Target, a Tim44/TimA family putative adaptor protein from Brevundimonas sp.: LDAVTLASIAGLRARDPNFDPTRFLEGARQAHETIVRAYASGDRETLKPLLTPHVMASFEGGIAAREARGESEEVEFLHPARADLEMATAEENRAVAKVRFLAELRNRVKASDPSTEEQVEERRVAEVWTFERTLGASDPNWLLARTEPAAA

Starting minibinder, 89 residues: SDDDDEEEDEENAKLFKEIEDLLDKLEEKKKKLGSVKDFSEEDKKKAKEKYDKYIAVLKNFRLIDPEGLSENASIIKKALKKIKKFLNQ

The two are predicted to dock like this:
């Protein structure tokens, strides 16, 4: 791990002694896959407990737009996404962790026109996701609070 | 012992000063990022990500109590060295 990232973990563990970066990253990778699939399929029930209200509202806009076009989408991970911990800090009463994801996806998009062939696209996606958790709360779950494109 | 406590206080104070100095430099250079010539928008985005990360981490170090700072001094010093290298590029 990068020296600055290691130091950030030490800072977080001072406020949240149970934080385990390996266990966190495993969970973050699973959450990333779940969220990417649920967003593509429009599965709001799966998304709601994983997202902050702000991110959920943003995702809802994208899901609704796709539905308005009559499109459906399925996503496949060509291999497990790479997840690297960029930063883990305690900010006021929140734990904040940033994870860089690199995924290779195959998207299958079908339009509303039944005569249109299914569109299949493979692409490489790099993003940084920010997860937050309230320190001291009984709820141990992290929520996705922000996504942003990653620099290559 | 009282001598050990005084030595830790002096080392913590030196570390705190280094953290504050680097934080000031990072914030100053971040402000000037938009006026750097020959930077593409992608280069500015990459640099901003580094500044934001380092600033956030250093601000968190301010919140560590003296015992935590002393226990983590080695890791923190390594991080400060890397940040200094970044600033000198």
């Amino acid at each position: 791990l990068d020296a600055v990232t290691l130091a950030s973990i030490a800072g977080l563990r001072a406020r949240d002694p149970n934080f385990d970066p390996t266990r966190f990253l495993e969970g973050a990778r699973q959450a990333h896959e779940t969220i990417v699939r649920a967003y593509a399929s429009g599965d709001r029930e799966t998304l709601k407990p994983l997202l902050t209200p702000h991110v959920m509202a943003s995702f809802e806009g994208g899901i609704a737009a796709r539905e308005a076009r009559g499109e459906s989408e399925e996503v496949e991970f060509l291999h497990p996404a790479r997840a690297d911990l960029e930063m883990a800090t305690a900010e006021e009463n929140r734990a904040v962790a940033k994870v860089r994801f690199l995924a290779e996806l195959r998207n299958r998009v079908k339009a509303s026109d039944p005569s249109t062939e299914e569109q299949v696209e493979e692409r490489r996606v790099a993003e940084v996701w920010t997860f937050e958790r309230t320190l001291g709360a009984s709820d141990p779950n992290w929520l996705l609070a922000r996504t942003e494109p990653a620099a290559a | 012992s009282d001598d050990d406590d005084e030595e830790e206080d002096e080392e913590n104070a030196k570390l705190f000063k280094e953290i504050e100095d680097l934080l000031d430099k990072l914030e100053e250079k971040k402000k000037k990022l938009g006026s750097v010539k020959d930077f593409s928008e992608e280069d500015k985005k990459k640099a901003k990500e580094k500044y934001d990360k380092y600033i956030a981490v250093l601000k968190n170090f301010r919140l560590i109590d003296p015992e935590g700072l002393s226990e983590n001094a080695s890791i923190i010093k390594k991080a400060l060295k890397k940040i200094k290298k970044f600033l000198n590029q």

The site combined a helix near the start of the target chain, including Val4, Ala7 and Gly11, with a strand carrying Met87, Thr89 and Ala90. The binder met it mainly through its second and third helices. All structures and outcomes here were computed, and none was measured in an assay.

The first design combined K45F, N60S and A79W, and was predicted to reduce affinity sharply. Binder Lys45 had hydrogen-bonded to the backbone of target Pro149, while binder Asn60 lay against target Thr89 and Ala90, and binder Ala79 against target Val4. The variant had no reliable placement on the target. Tryptophan may have been too bulky at 79, but no mutation could be singled out.

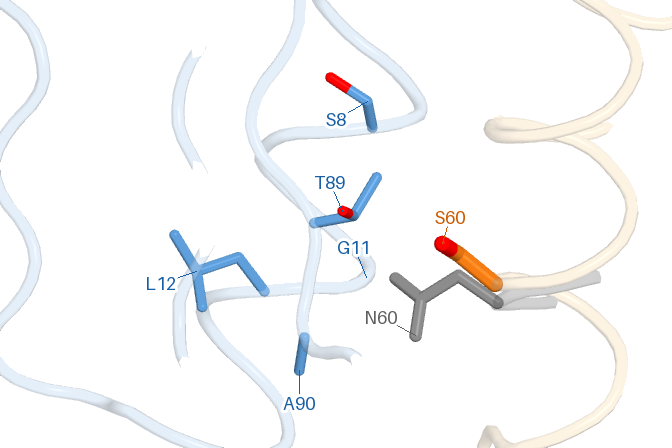
N60S laid onto the earlier pose near target Gly11, Thr89 and Ala90, with the old side chain gray, the new one orange and target residues blue. Each close-up shows one of several predicted models, with close polar atoms joined by dashes; some don't hold up in repeat predictions, and the text doesn't count them.

In a word, the prediction for K45M, F61P and K82M was worse. Binder Met45 traded the Pro149 hydrogen bond for packing on target Ala150, and Met82 stayed against target Asp2 and Val4 without the lysine's salt bridge to Asp2. Pro61 lost the phenylalanine's contact with target Ala7 and may have distorted the second helix. Binder Arg62 also came unfavorably close to the like-charged target Arg15.

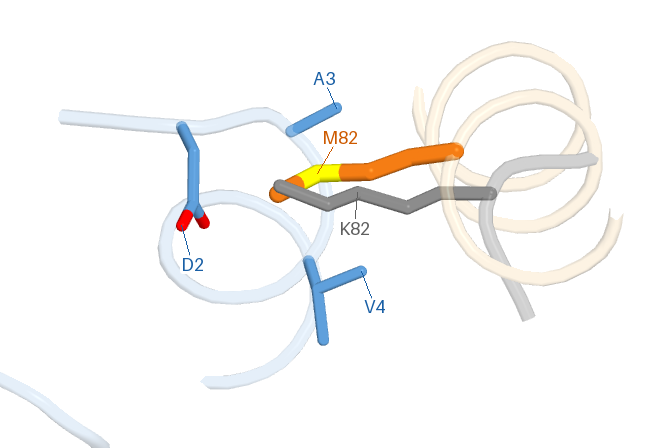
K82M beside target Asp2, Ala3 and Val4.

Predicted affinity after A56H stood far below that of the working design, still the starting sequence. The alanine, in the second helix, had sat against target Met87, whereas histidine lay on target Glu91. Binder Lys53 lost its salt bridge to target Asp2 and its hydrogen bonds to Thr5 and the Glu86 backbone. The ring probably did not fit where a methyl group had.

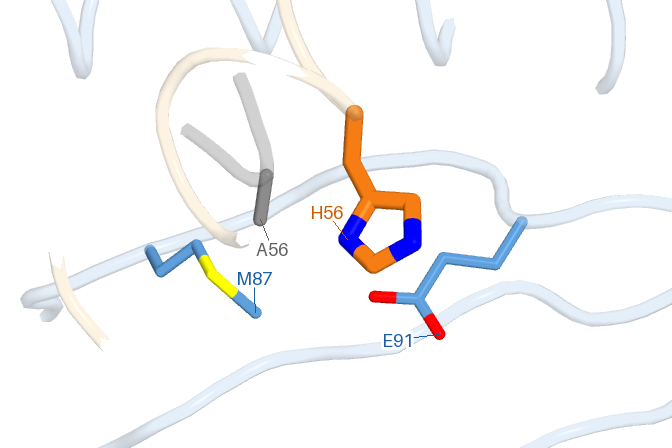
A56H with target Met87 and Glu91.

N60S with L63F strengthened modelled binding, and this became the working design. In the second helix, Ser60 packed against target Gly11, and Phe63 reached target Arg15, where the leucine had only grazed Ala90. Binder Ala56 gained a backbone hydrogen bond to target Thr89. A smaller residue at 60 may have allowed a closer approach, and aromatic rings pack well on arginine, but their shares could not be separated. N60S had evidently not been enough to doom the first design.

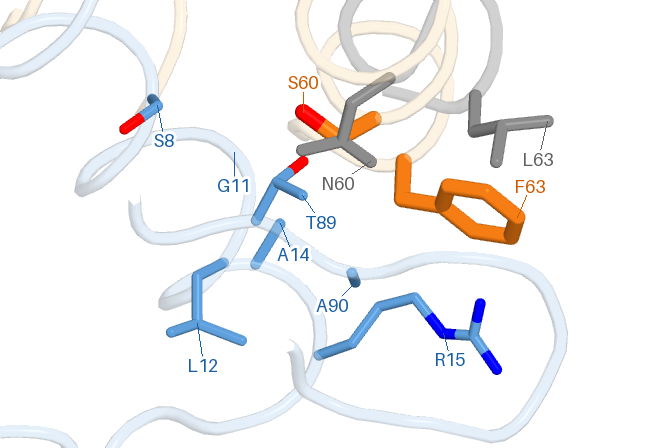
N60S and L63F near target Gly11, Arg15, Thr89 and Ala90.

When F63Q was applied, the hold on the target was predicted to strengthen, and the mutation was kept. Glutamine preserved the packing on target Arg15 and added hydrogen bonds to it and to the backbone of target Ala90. Binder Lys53 gained packing on target Val4, though the Ala56 hydrogen bond was lost. An amide can both accept and donate hydrogen bonds, which probably suited this polar edge better than a phenyl ring.

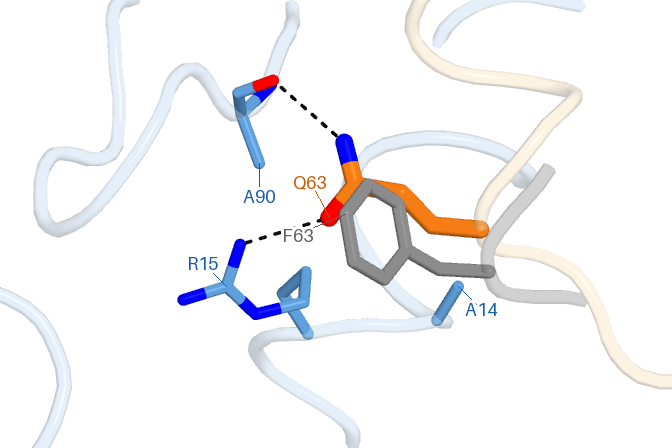
F63Q with target Ala14, Arg15 and Ala90.

With S60A and K82N, the binder was expected to rank far below the working design. Binder Ser60 had packed on target Gly11 and Thr89, but alanine only brushed Thr89 and Ala90. In the third helix, Asn82 gave up the salt bridge to target Asp2 and scarcely reached Val4. Binder Lys53 also came away from target Val4 and Met87. Either mutation could have loosened the fit.

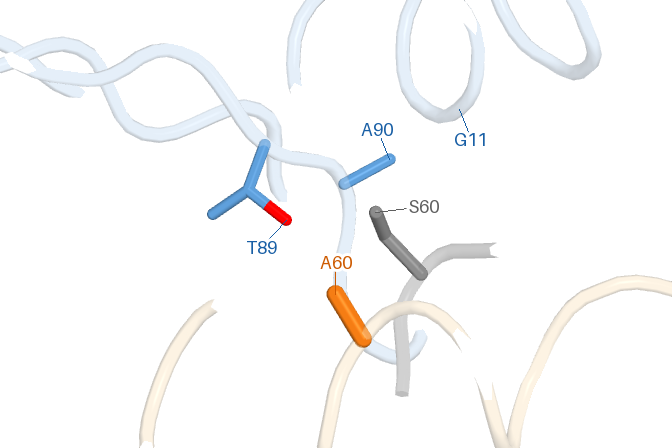
S60A near target Gly11, Thr89 and Ala90.

The V57Y, F61N and A79I variant was computed to lose a great deal of affinity. No dependable pose emerged. Binder Val57 had nestled among target Val4, Ser8 and Met87, with binder Phe61 on target Ala7 and binder Ala79 on target Val4. Larger residues at 57 and 79 could have crowded this patch, while asparagine removed a broad nonpolar surface.

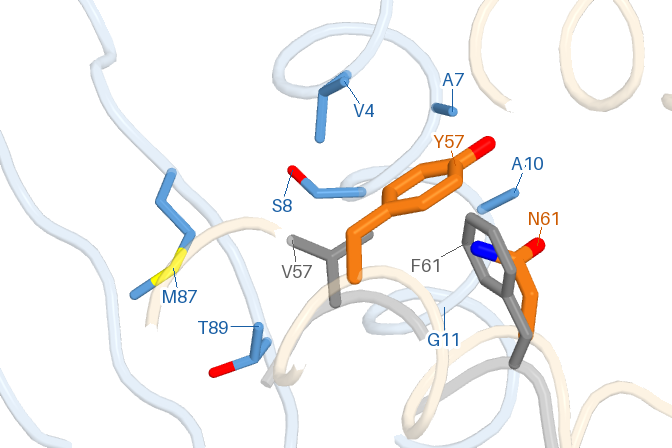
V57Y and F61N laid onto the earlier pose near target Val4, Ala7, Ser8 and Met87.

The predicted verdict on Y54T, Q63K and I83L was much worse. Binder Thr54 hardly reached target Val4, which the tyrosine had covered, while Leu83 touched both Val4 and Ala7. Lys63 formed a salt bridge to target Glu92 but gave up the glutamine's hydrogen bonds. The binder shifted, and its Lys53 lost target Asp2, Val4 and Thr5. The new contacts apparently did not compensate.

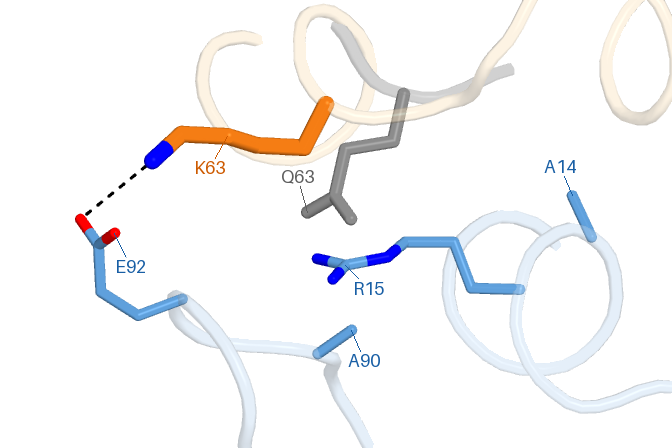
Q63K with target Arg15, Ala90 and Glu92.

After D24E, V57L and Q63L, modelled affinity stood well beneath that of the working design. Position 24, in the first helix, made no lasting target contact either way. Binder Leu57 kept only target Ser8, losing Val4 and Met87, and Leu63 lay on target Arg15 but could not hydrogen-bond to it. Binder Lys53 again left target Asp2, Val4 and Thr5. Valine's compact shape may have mattered more than hydrophobicity alone.

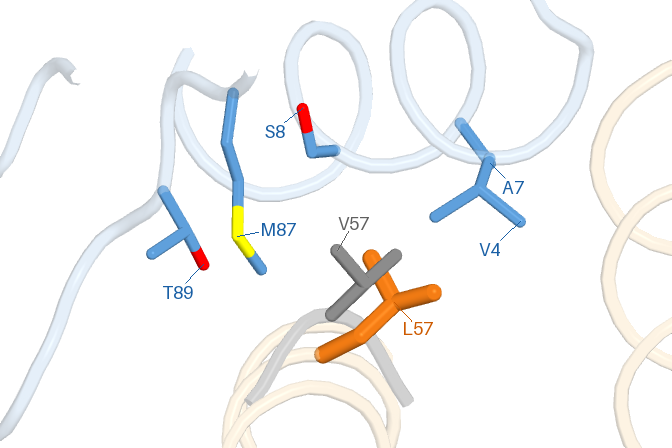
V57L among target Val4, Ser8 and Met87.

F61Y with I83Q greatly weakened predicted binding. Binder Tyr61 stayed on target Ala7 and added a hydrogen bond to its backbone, while Gln83 remained against target Val4. However, binder Lys53 lost its packing on target Val4 and Met87, and binder Gln63 swapped its backbone partner from target Ala90 to Glu92. Putting polar groups against nonpolar residues may have cost more than the added bond returned.

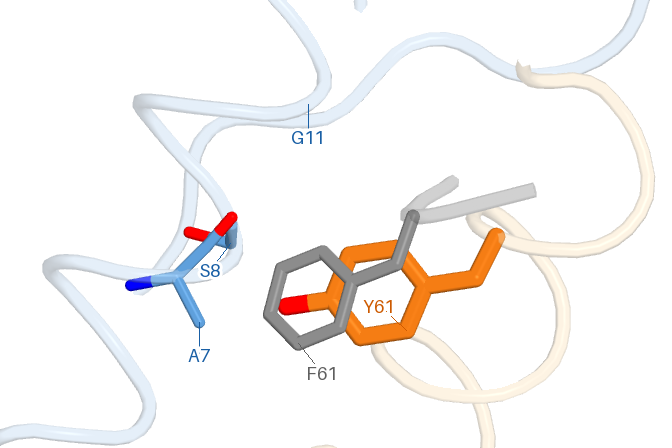
F61Y beside target Ala7, Ser8 and Gly11.

With F16Y, A79G and K82E applied, binding was expected to strengthen, and all three were carried forward. Position 16, in the first helix, stayed clear of the target. Binder Gly79 only skimmed target Ala3, Val4 and Ala7, and Glu82 packed on Val4 without the salt bridge to Asp2. Elsewhere, binder Lys59 met target Glu91, Ser60 hydrogen-bonded to the target's Ala90 backbone, and Phe61 reached target Ser8, although Gln63 lost some contacts. Glycine may have let the helices settle differently, but the local contacts did not explain the gain.

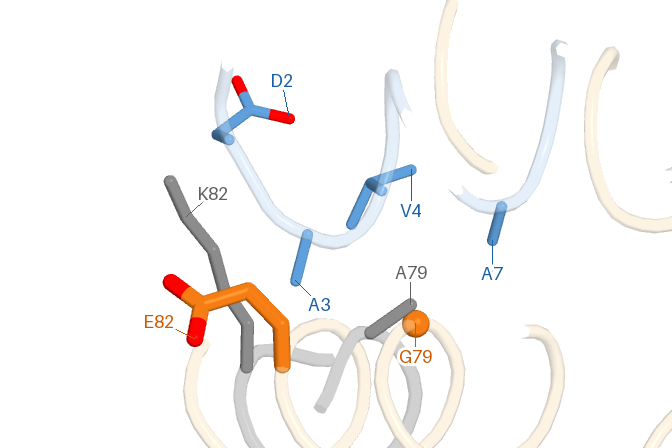
K82E and A79G near target Asp2, Ala3, Val4 and Ala7.

I64Q was predicted to place the binder far behind the working design. The isoleucine, in the loop after the second helix, had packed on target Gly11, which glutamine hardly touched. Binder Lys59 and Gln63 left target Glu91, and Phe61 left target Ser8. Glycine leaves an open patch on a helix, and a branched nonpolar side chain probably covered it better than a flexible amide.

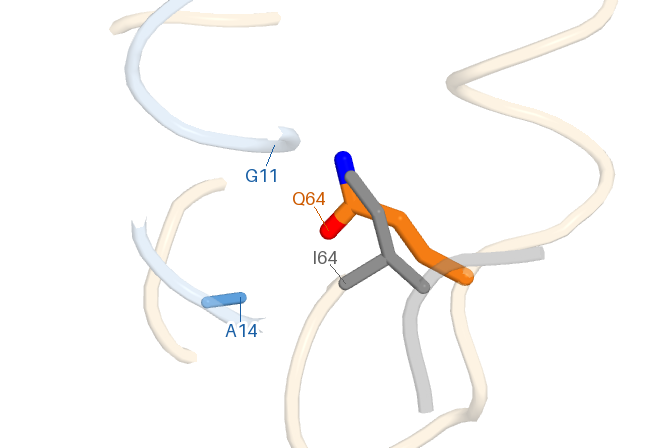
I64Q next to target Gly11 and Ala14.

K53W, Y54R and I64V together reduced computed affinity. Binder Trp53 retained packing on target Val4 and Met87 but made none of the lysine's polar bonds to Asp2, Thr5 and Glu86. Arg54 lost the tyrosine's contact with Val4, whereas Val64 still covered target Gly11 and added Ala14. Binder Glu49 also approached the like-charged target Glu148. The losses at 53 and 54 seemed the likelier cause.

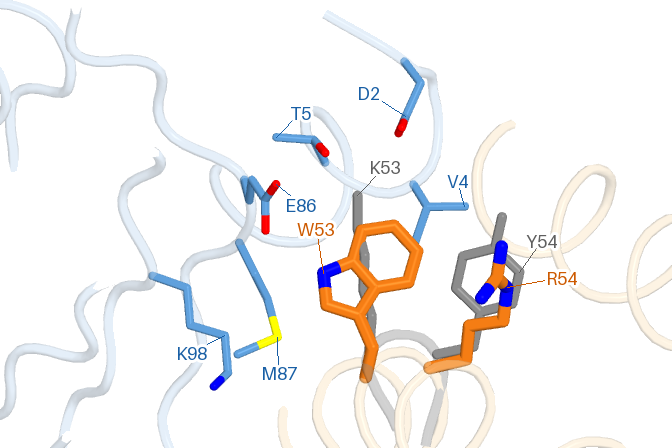
K53W and Y54R near target Asp2, Val4, Thr5, Glu86 and Met87.

For I19A with E82Y, the prediction came down to far worse. Position 19, in the first helix, had no stable target contact, and Tyr82 added target Ala3 to the existing packing on Val4. Binder Ser60 switched its hydrogen bond from target Ala90 to Thr89, and Lys59 left target Glu91. The ring may have displaced the binder, or the smaller alanine may have weakened its core.

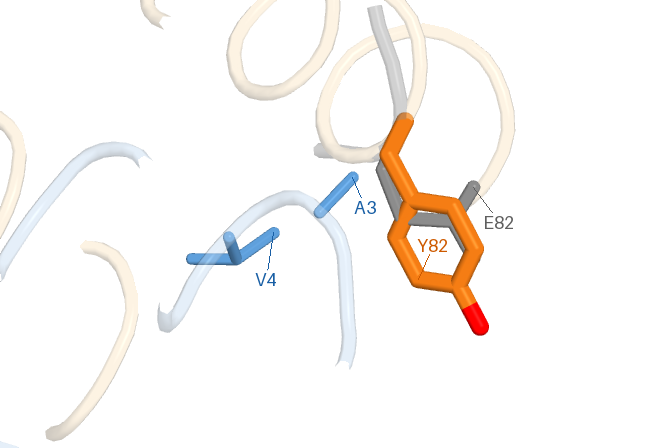
E82Y beside target Ala3 and Val4.

Predicted affinity after K46N and E82S stood about level with that of the working design, which was retained. Position 46, in the second helix, had no persistent target contact before or after. Binder Ser82 only grazed target Ala3 and Val4, suggesting that the glutamate's packing on Val4 contributed little.

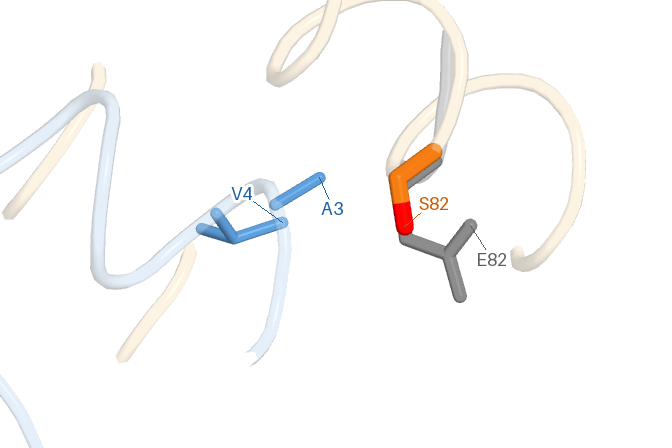
E82S beside target Ala3 and Val4.

The best design carried F16Y, N60S, L63Q, A79G and K82E. It had a confidently modelled interface and was predicted to bind far better than the start.

Final sequence: SDDDDEEEDEENAKLYKEIEDLLDKLEEKKKKLGSVKDFSEEDKKKAKEKYDKYIAVLKSFRQIDPEGLSENASIIKKGLKEIKKFLNQ

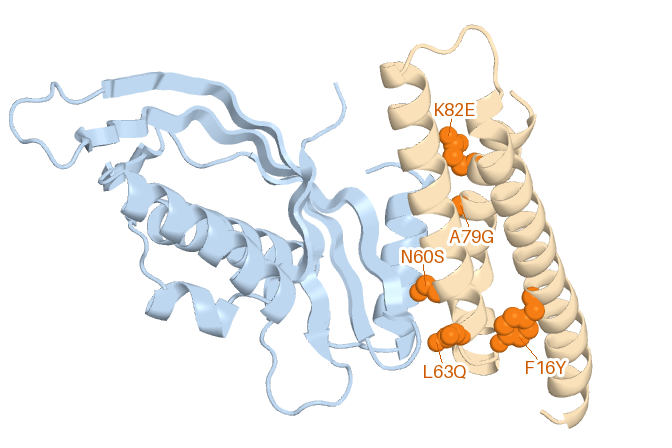
The final complex, with the target pale blue, the binder pale orange and side chains that differ from the start as orange spheres.

The predictions favored a close nonpolar fit along the target's helix: binder Tyr54, Val57 and Ile83 on target Val4, Phe61 on Ala7 and Ser8, Ile75 on Leu6 and Ala10, and Ile64 on Gly11. Polar bonds flanked this patch. Binder Lys53 tied together target Asp2, Thr5 and the Glu86 backbone, and its contacts eroded in many weaker designs. At the other end, binder Ser60 bonded to the backbone of target Ala90, and Gln63 to target Arg15 and the Glu92 backbone.

Single mutations gave the clearest support, favoring alanine over histidine at 56, glutamine over phenylalanine at 63, and isoleucine over glutamine at 64. Combined mutations suggested, less firmly, keeping 57 and 79 small and 61 and 83 nonpolar. Position 82 accepted glutamate or serine and did not need a salt bridge to target Asp2. Overall, the predictions argued against adding bulk opposite target Val4 and Met87, or giving up the Lys53 bonds for a new contact elsewhere.